Side-chain swaps in a minibinder against a DUF6966 protein

The target is a DUF6966 domain-containing protein from Pseudomonadota.

Target sequence: MGPKTAELIDVLEELAILLESDGDNHWSRWMRKAKTLLQASDYSGITYLRSAYGGMGSFNDLVLGQSSEGGVFFWKPGYKELNDRLDGLRNKAAQLGAQIQRSQAE

Starting binder sequence: NQEDAKIKQFLKAMKEAQKDGLSAAILIKVLRAALPEMKKSGSPGAKDAEKAFKAFEKKLKKQMN

Here is the predicted structure of the unmutated complex.
């Protein structure tokens, strides 16, 4: 396992934990599936991860820390820090995924 | 009007987030996701939401230039 793949596995774990902390089980399961594939040296996990970074409504558009009570919107405490951390981890995962995919191209 | 009150609170939350330093790019994503449902309601507050969206969009474009 190369150092970039090992780093991506760690980033995906952190990302999944962050997503779960805000109740986003859809994207958390996505990240954990990609992680599990890579841990088994199954590099289809890269293609699967990168499919999350599509156009509008994709993982790229995700904003955490949103809440609603009785249809009334409010921000959860800590929403700015939550989204700052999401942005960092999401960008790092995309960068590593692209790098690994390029290294596999023949 | 309950729908107008919900829209006003939403816009207040967007302004609070802006003051807290949440980026215009993120605010635009939240507004863009919410705007169709507000327009569908027919509420007068939907015009205010659309104005807020355009104001955030303009601010983002200035920051990129």
């Amino acid at each position: 396992m190369g150092p970039k793949t090992a780093e991506l596995i760690d980033v995906l774990e952190e990302l999944a934990i962050l997503l779960e902390s805000d109740g986003d089980n859809h994207w958390s399961r996505w990240m954990r599936k990609a992680k599990t594939l890579l841990q088994a040296s199954d590099y289809s996990g890269i293609t699967y991860l990168r499919s999350a970074y599509g156009g509008m409504g994709s993982f790229n558009d995700l904003v955490l820390g949103q809440s609603s009570e009785g249809g009334v919107f409010f921000w959860k405490p800590g929403y700015k820090e939550l989204n700052d951390r999401l942005d960092g981890l999401r960008n790092k995962a995309a960068q590593l995924g692209a790098q690994i995919q390029r290294s596999q191209a023949e | 009007n309950q729908e107008d009150a919900k829209i006003k609170q939403f816009l207040k939350a967007m302004k609070e987030a802006q003051k807290d330093g949440l980026s215009a790019a993120i605010l635009i994503k939240v507004l863009r996701a919410a705007l169709p449902e507000m327009k569908k309601s027919g509420s007068p507050g939907a015009k205010d939401a659309e104005k807020a969206f355009k104001a955030f969009e303009k601010k983002l474009k200035k920051q990129m230039n």

All structures and outcomes here were computed from models of the interface, not measured.

1. Phe10His/Glu16Ile/Leu22Lys. In the binder's first helix, Phe10 lay against target Phe73 and Glu16 only grazed target Tyr79, while Leu22, in the following loop, rested on target Trp75 and Tyr79. The predicted interaction with the target suffered badly. No reliable docked arrangement emerged. Putting a charge against two aromatic rings was a plausible cause, though the other swaps could have contributed.

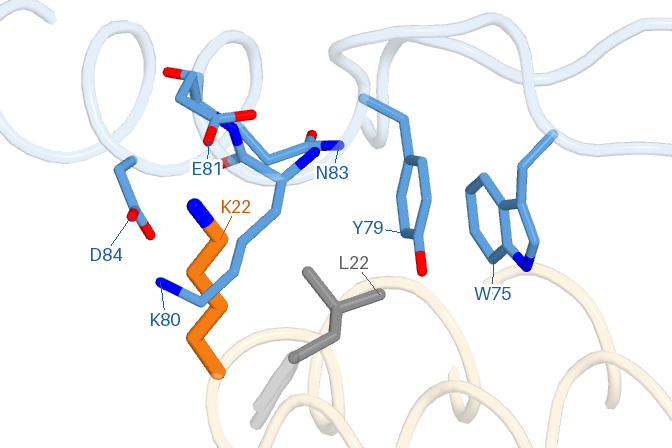
Leu22Lys laid onto the earlier pose near target Trp75 and Tyr79, with the old side chain gray, the new one orange and target residues blue. These views use one predicted model apiece and draw its polar contacts as dashes; only those that persist from model to model count as bonds in the text.

2. Met14Gln/Pro36Arg. Binder Met14, in the first helix, touched target Phe73 and Trp75; Pro36, in the second, had no consistent partner. Following these swaps, the complex was predicted to be more stable, and this variant became the incumbent. Gln14 kept both ring contacts and added a hydrogen bond to Trp75, while Arg36 reached target Met56. Binder Val30 traded target Gln66 for Trp75. Either new side chain could have supplied the gain, as could removing a proline from a helix.

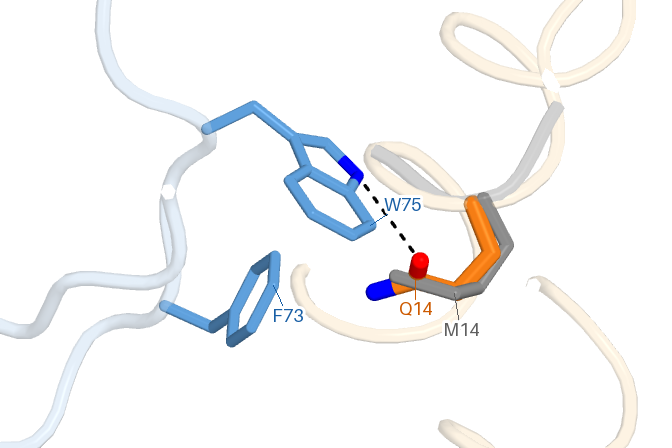
Met14Gln beside target Phe73 and Trp75.

3. Phe10Tyr/Leu22Met. Binder Phe10 sat on target Phe73, and Leu22 on target Trp75 and Tyr79. Grafting this pair onto the incumbent loosened its predicted grip. Both replacements kept those partners, and Met22 also reached target Lys80, but binder Gln14 lost target Phe73 and binder Lys29 lost target Val63. Small disturbances to neighbouring packing may have outweighed the longer reach.

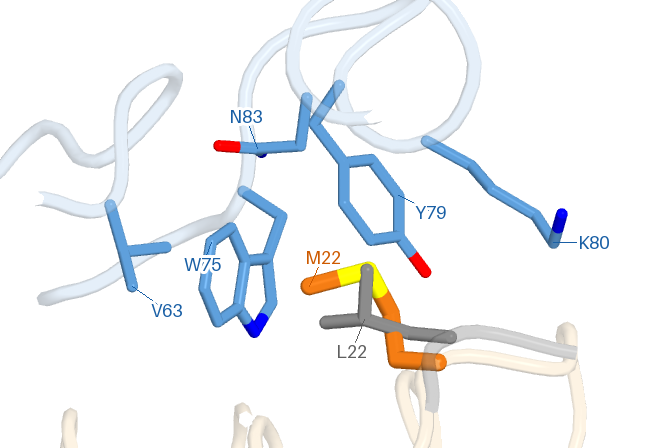
Leu22Met among target Trp75, Tyr79 and Lys80.

4. Leu22Lys/Val30Ala. Binder Leu22 covered target Trp75 and Tyr79, and Val30, in the second helix, met target Val63 and Trp75. The predicted binding outlook was strongly negative. The model could not place the binder with any certainty. Both swaps reduced the hydrophobic cover around Trp75, which probably mattered, and Lys22 had now appeared in both variants that failed to dock.

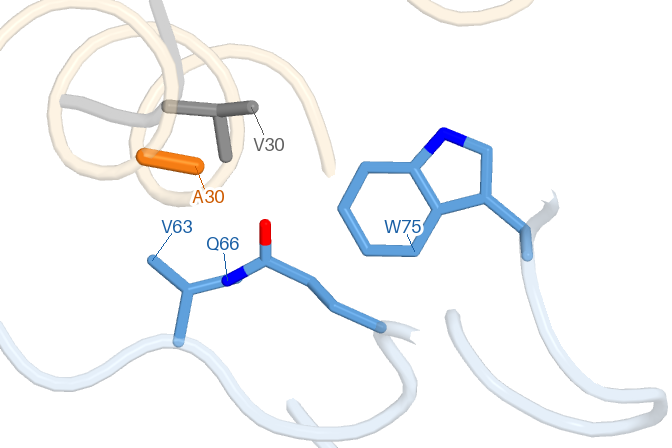
Val30Ala laid onto the earlier pose near target Val63, Gln66 and Trp75.

5. Lys6Phe/Phe10Tyr/Arg36Gly. Binder Lys6, early in the first helix, touched target Gly71, Phe10 touched target Phe73, and Arg36 touched target Met56. In a word, the prediction was worse, and by a wide margin. Phe6 hardly reached Gly71, and Gly36 had no lasting contact. Tyr10 stayed on Phe73, but binder Gln14 again lost that ring. Giving up Met56 while adding a helix-weakening glycine could explain part of the drop.

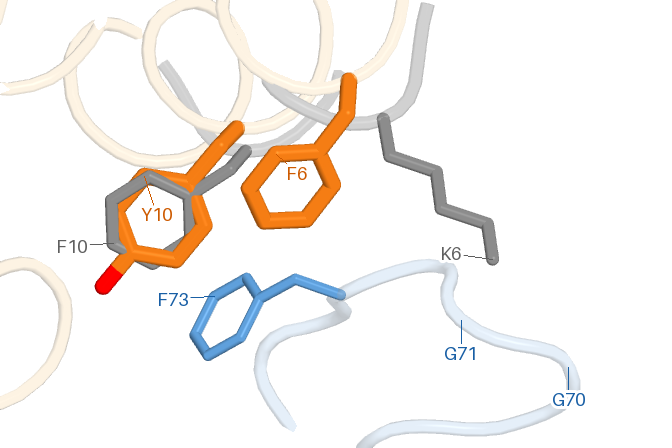
Phe10Tyr and Lys6Phe near target Gly71 and Phe73.

6. Ala13Phe/Leu22Phe. Binder Ala13, in the first helix, sat against target Phe73, and Leu22 against target Trp75 and Tyr79. The variant showed greatly reduced predicted binding. The binder shifted, leaving Phe13 on Trp75 and Phe22 on Tyr79 and target Lys80. Binder Glu37 picked up Phe73, but Phe10 and Gln14 let go of it, and Gln14's hydrogen bond to Trp75 broke. I suspect a ring at position 13 was too large for the space.

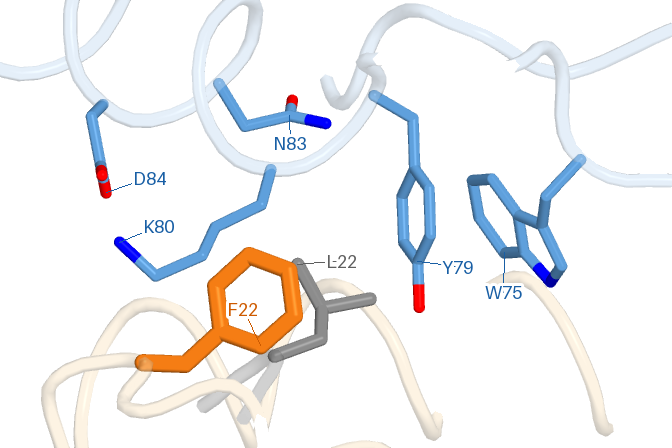
Leu22Phe near target Trp75, Tyr79 and Lys80.

7. Ala13Tyr/Val30Thr. Binder Ala13 contacted target Phe73, and Val30 contacted target Val63 and Trp75. The modelled interaction suffered heavily. Tyr13 still touched Phe73, while Thr30 kept Trp75 but lost Val63. Threonine has roughly valine's shape with a hydroxyl replacing a methyl, likely a poor trade on a nonpolar patch. Crowding at position 13 was an equally reasonable explanation.

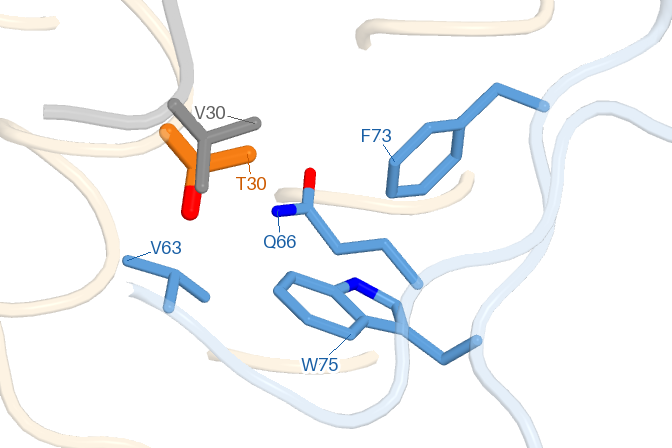
Val30Thr near target Val63, Phe73 and Trp75.

8. Gln14Met/Ala17Leu. Binder Gln14 lay on target Phe73 and Trp75, hydrogen bonding to the latter, and Ala17, a turn further along, nestled against target Trp75 and Tyr79. Following these swaps, the complex was predicted to be far less stable. No convincing binding mode remained. Since the starting design had docked with Met14, the likelier culprit was Leu17, forced into a space suited to a methyl group.

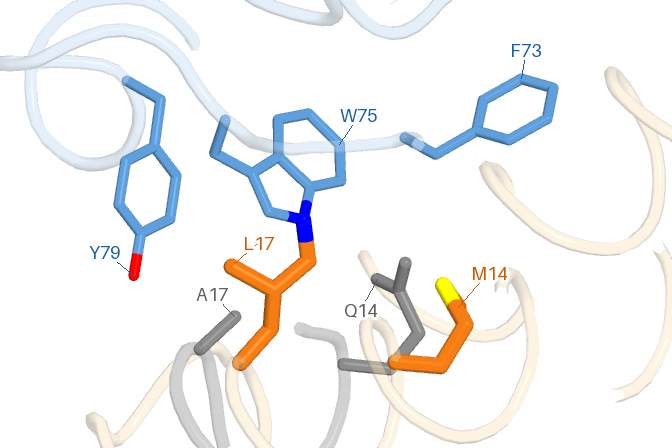
Ala17Leu and Gln14Met laid onto the earlier pose beside target Phe73, Trp75 and Tyr79.

9. Ile26Phe/Lys29Arg. In the binder's second helix, Ile26 touched target Val63. Lys29 hydrogen bonded to the backbone of target Asn60 and lay against target Asp61 and Val63, close to the like-charged target Arg90. Grafting these onto the incumbent sharply loosened its modelled grip. Phe26 added target Trp75 and Asn83, while Arg29 abandoned its old partners for a salt bridge with target Asp87, still near Arg90. Binder Asp20 gained a backbone hydrogen bond to target Lys80, but Ala17 and Asp20 lost their links to target Tyr79, and Leu22 lost Trp75. The new contacts apparently came at the expense of more useful ones.

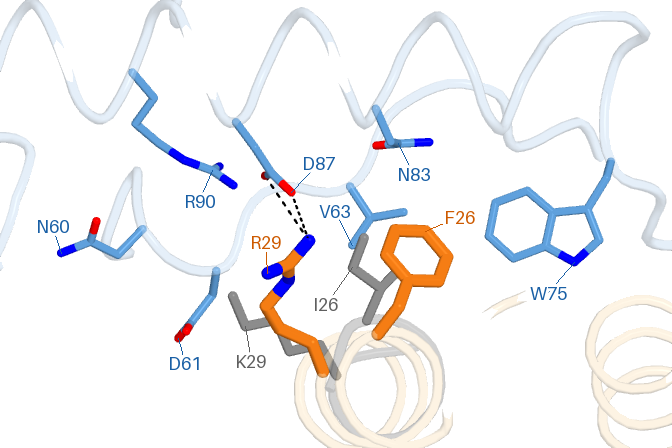
Lys29Arg and Ile26Phe near target Asn60, Asp61, Val63, Trp75 and Asp87.

10. Phe10Tyr/Ile26Lys/Lys29Tyr. Binder Phe10 met target Phe73, Ile26 met target Val63, and Lys29 engaged target Asn60, Asp61 and Val63. The predicted outlook for binding was again strongly negative. Tyr10 stayed on Phe73, and Lys26 kept Val63 while forming a salt bridge with target Asp87, near target Arg90. Tyr29 retained the packing but moved its hydrogen bond to Asp61's backbone. These contacts did not readily explain so large a loss, though removing a positive charge beside Asp61 may have hurt.

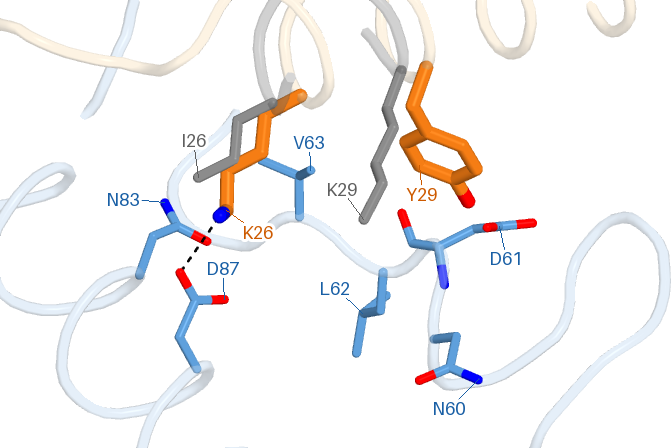
Lys29Tyr and Ile26Lys near target Asn60, Asp61, Val63 and Asp87.

11. Ile26Lys/Glu57Ile. Binder Ile26 rested on target Val63, while Glu57, in the third helix, had no regular contact with the target. My one-word summary of the prediction would be better, and this became the incumbent. Lys26 touched Val63 and target Asn83 and formed the salt bridge to target Asp87; Ile57 stayed off the interface. Binder Val30 regained target Gln66, and Lys29 moved away from Val63 and target Arg90. Lysine probably suited position 26 because its carbon chain could pack while its tip reached the acid, although an indirect effect of Ile57 remained possible. This also cast suspicion on the tyrosines in step 10.

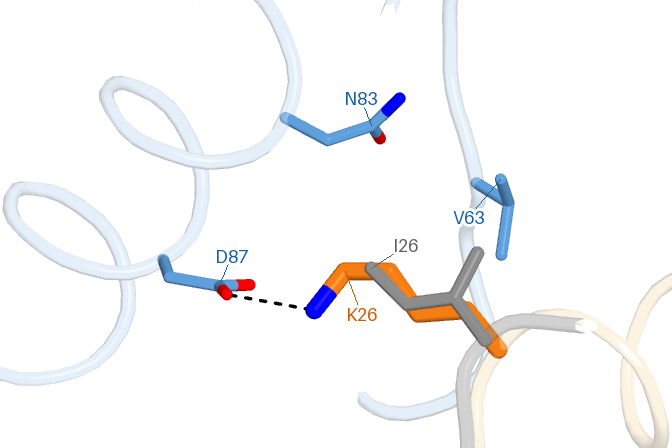
Ile26Lys beside target Val63, Asn83 and Asp87.

12. Gln9Asn/Gln63Glu. Binder Gln9, in the first helix, by now only brushed target Val72 and Phe73, and binder Gln63, in the third, had no steady partner. The variant showed essentially unchanged predicted binding, so the incumbent stayed. Asn9 hydrogen bonded to Phe73's backbone, and Glu63 remained uninvolved. An exposed hydrogen bond may earn little because water can make the same one.

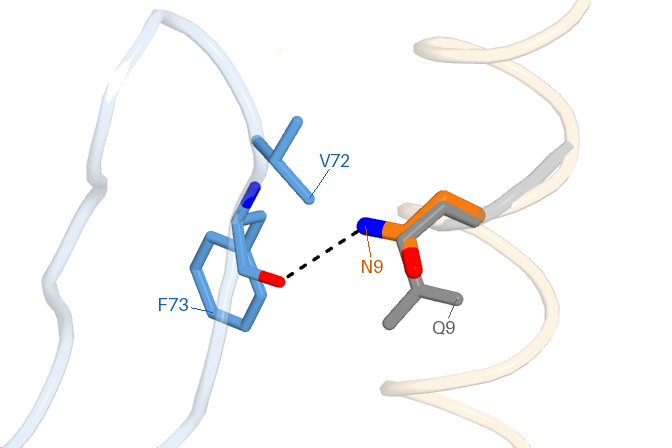
Gln9Asn next to target Val72 and Phe73.

13. Gln9Asn/Phe10Ile/Leu22Phe. Binder Gln9 skimmed target Val72 and Phe73, Phe10 leaned on Phe73, and Leu22 lay on target Trp75 and Tyr79. The predicted interaction benefited, and all three swaps entered the incumbent. Phe22 spread across target Val63, Trp75, Tyr79, Lys80 and Asn83. Asn9 touched Phe73 and bonded to its backbone, while Ile10 scarcely reached it. Binder Asp20 gained a salt bridge to Lys80 and Val30 reached Phe73, although Lys6 left target Gly71 and Lys26 lay near target Arg90. A better-filled hollow at position 22 was the likeliest benefit, though it was not isolated, which suggested that Phe13 had been the trouble in step 6.

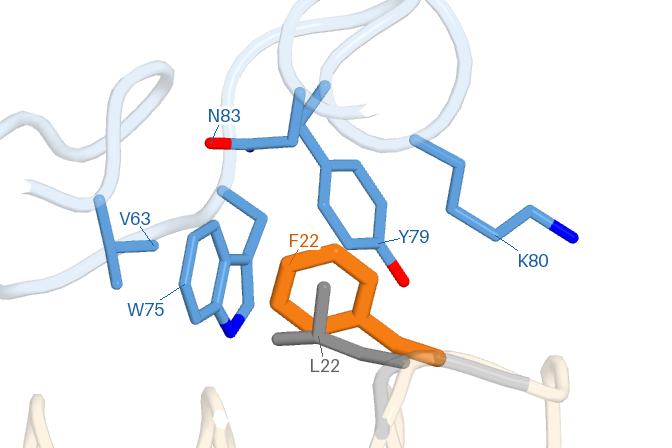
Leu22Phe among target Val63, Trp75, Tyr79, Lys80 and Asn83.

14. Ala17Tyr/Phe22Tyr. Binder Ala17 sat against target Trp75 and Tyr79, and Phe22 occupied the adjoining hollow. Following these swaps, the complex was predicted to be much less stable. There was no trustworthy pose to inspect. As in step 8, enlarging position 17 probably caused crowding, so the hydroxyl at position 22 could not be judged separately.

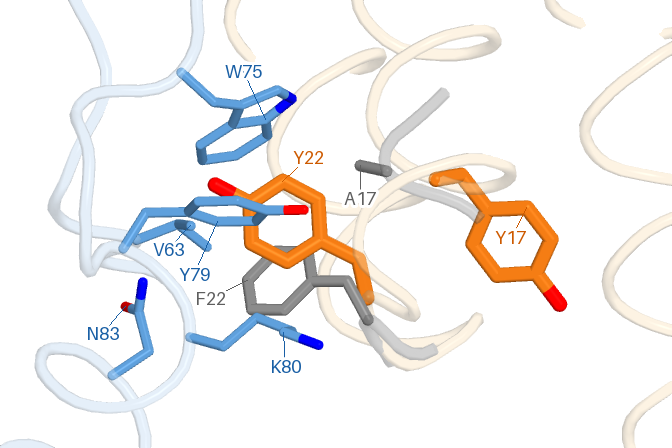
Phe22Tyr and Ala17Tyr laid onto the earlier pose near target Val63, Trp75 and Tyr79.

15. Ala13Asp/Lys26Pro. Binder Ala13 touched target Phe73 and made a backbone hydrogen bond to target Trp75. Lys26 lay along target Val63 and Asn83 and paired with target Asp87. Grafting these onto the incumbent drastically weakened its predicted hold. The binder found no clear seat. Aspartate would press a charge against an aromatic ring, while proline would remove the salt bridge and could distort the second helix.

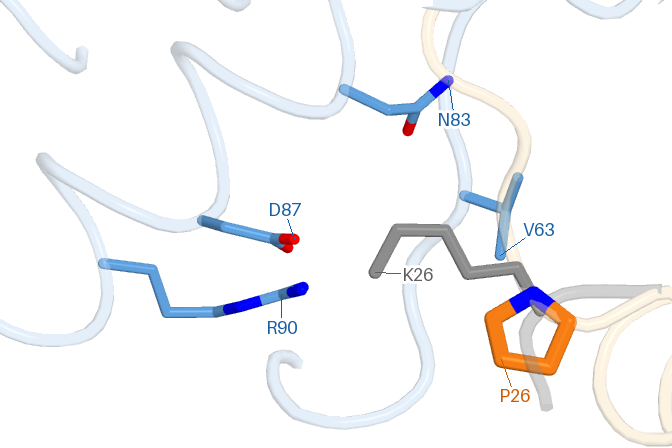
Lys26Pro laid onto the earlier pose near target Val63, Asn83 and Asp87.

16. Ala13Tyr/Lys26Phe. Binder Ala13 fitted against target Phe73 and Trp75, and Lys26 ran past target Val63 and Asn83 to Asp87. The computed binding outlook was very poor. Docking was again too uncertain to interpret. Each replacement had already appeared in a large loss, and together they likely combined crowding with a missing charge pair.

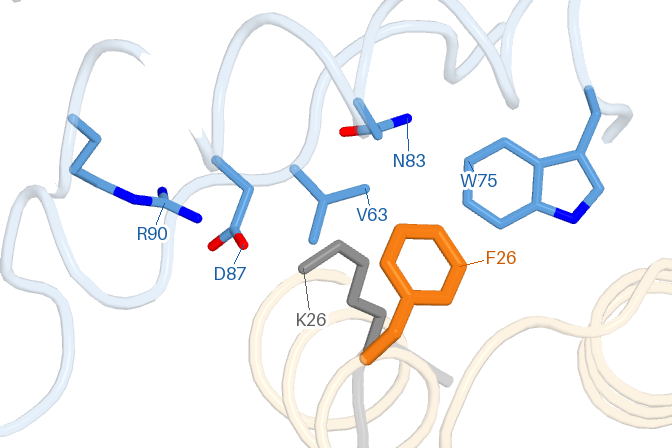
Lys26Phe near target Val63, Trp75, Asn83 and Asp87.

17. Asn9Gln/Phe22Leu/Lys29Glu. Binder Asn9 held target Phe73's backbone, and Phe22 filled the hollow beside target Trp75. Lys29 bonded to target Asn60's backbone and formed a salt bridge with target Asp61. Summed up briefly, the prediction was far worse. Gln9 kept its hydrogen bond, but Leu22 lost target Val63 and Lys80, and Glu29 faced Asp61 with the same charge. The binder moved, breaking Gln14's hydrogen bond to Trp75 and Asp20's bonds to Lys80. Since Gln9 and Leu22 had served in earlier incumbents, repulsion at position 29 was the leading suspect.

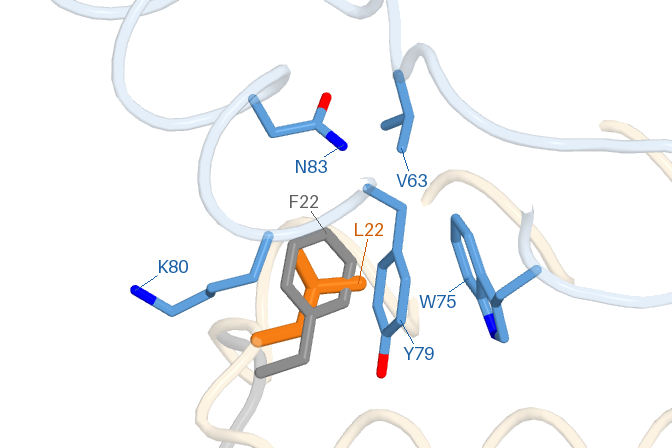
Phe22Leu among target Val63, Trp75, Tyr79, Lys80 and Asn83.

18. Asp20Leu/Phe22Ala/Lys26Ala. Binder Asp20, at the end of the first helix, hydrogen bonded to target Tyr79 and paired with target Lys80. Phe22 sat among target Val63, Trp75 and Tyr79, and Lys26 paired with target Asp87. The variant showed severely reduced predicted binding. No dependable complex was obtained, presumably because these salt bridges and the central ring were all stripped away together.

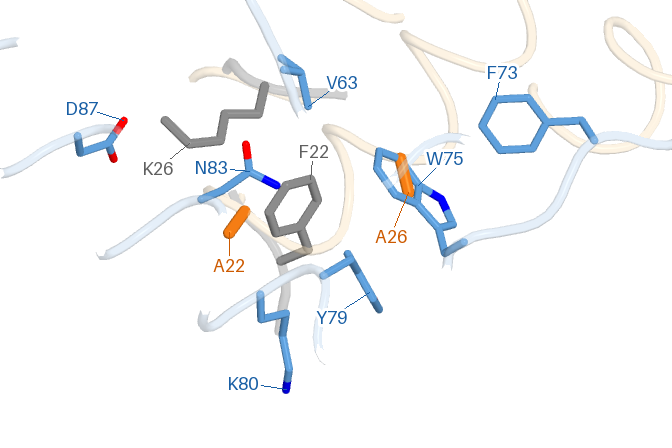
Phe22Ala and Lys26Ala laid onto the earlier pose near target Val63, Trp75, Tyr79 and Asp87.

The best design came from step 13 and carried Gln9Asn/Phe10Ile/Met14Gln/Leu22Phe/Ile26Lys/Pro36Arg/Glu57Ile. It was predicted to bind far better than the starting design, with a confidently modelled interface.

Final binder sequence: NQEDAKIKNILKAQKEAQKDGFSAAKLIKVLRAALREMKKSGSPGAKDAEKAFKAFIKKLKKQMN

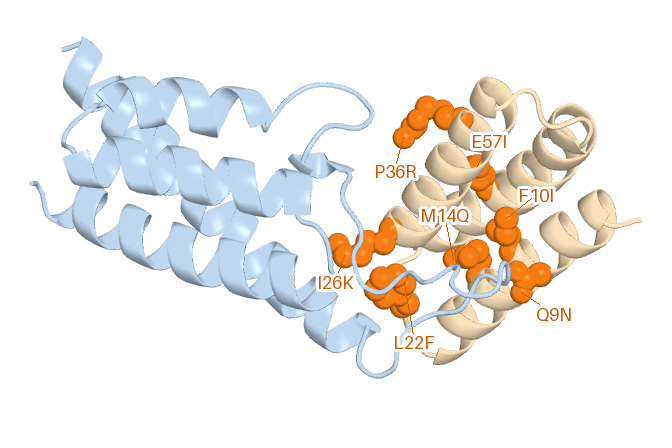
The final complex, with the target pale blue, the binder pale orange and side chains that differ from the start as orange spheres.

The predictions favored a binder that closely covered the target's nonpolar patch of Val63, Phe73, Trp75 and Tyr79. On the binder, that meant small alanines at positions 13 and 17, phenylalanine at loop position 22, valine at 30, and a glutamine at 14 that could both pack and hydrogen bond to Trp75. Around this core they favored complementary charges: binder Asp20 for target Lys80, Lys26 for target Asp87, and Lys29 for target Asp61 and the backbone of Asn60. Binder Asn9 on target Phe73 and Arg36 on target Met56 added contacts at the edges, of less certain value.

The predictions disfavored bulk at binder positions 13 and 17, charge at 13 or 22, tyrosine or histidine at 10, phenylalanine or proline at 26, a smaller or more polar residue at 30, and each replacement tried for Lys29. Because every swap came with others, these preferences are inferences from combinations.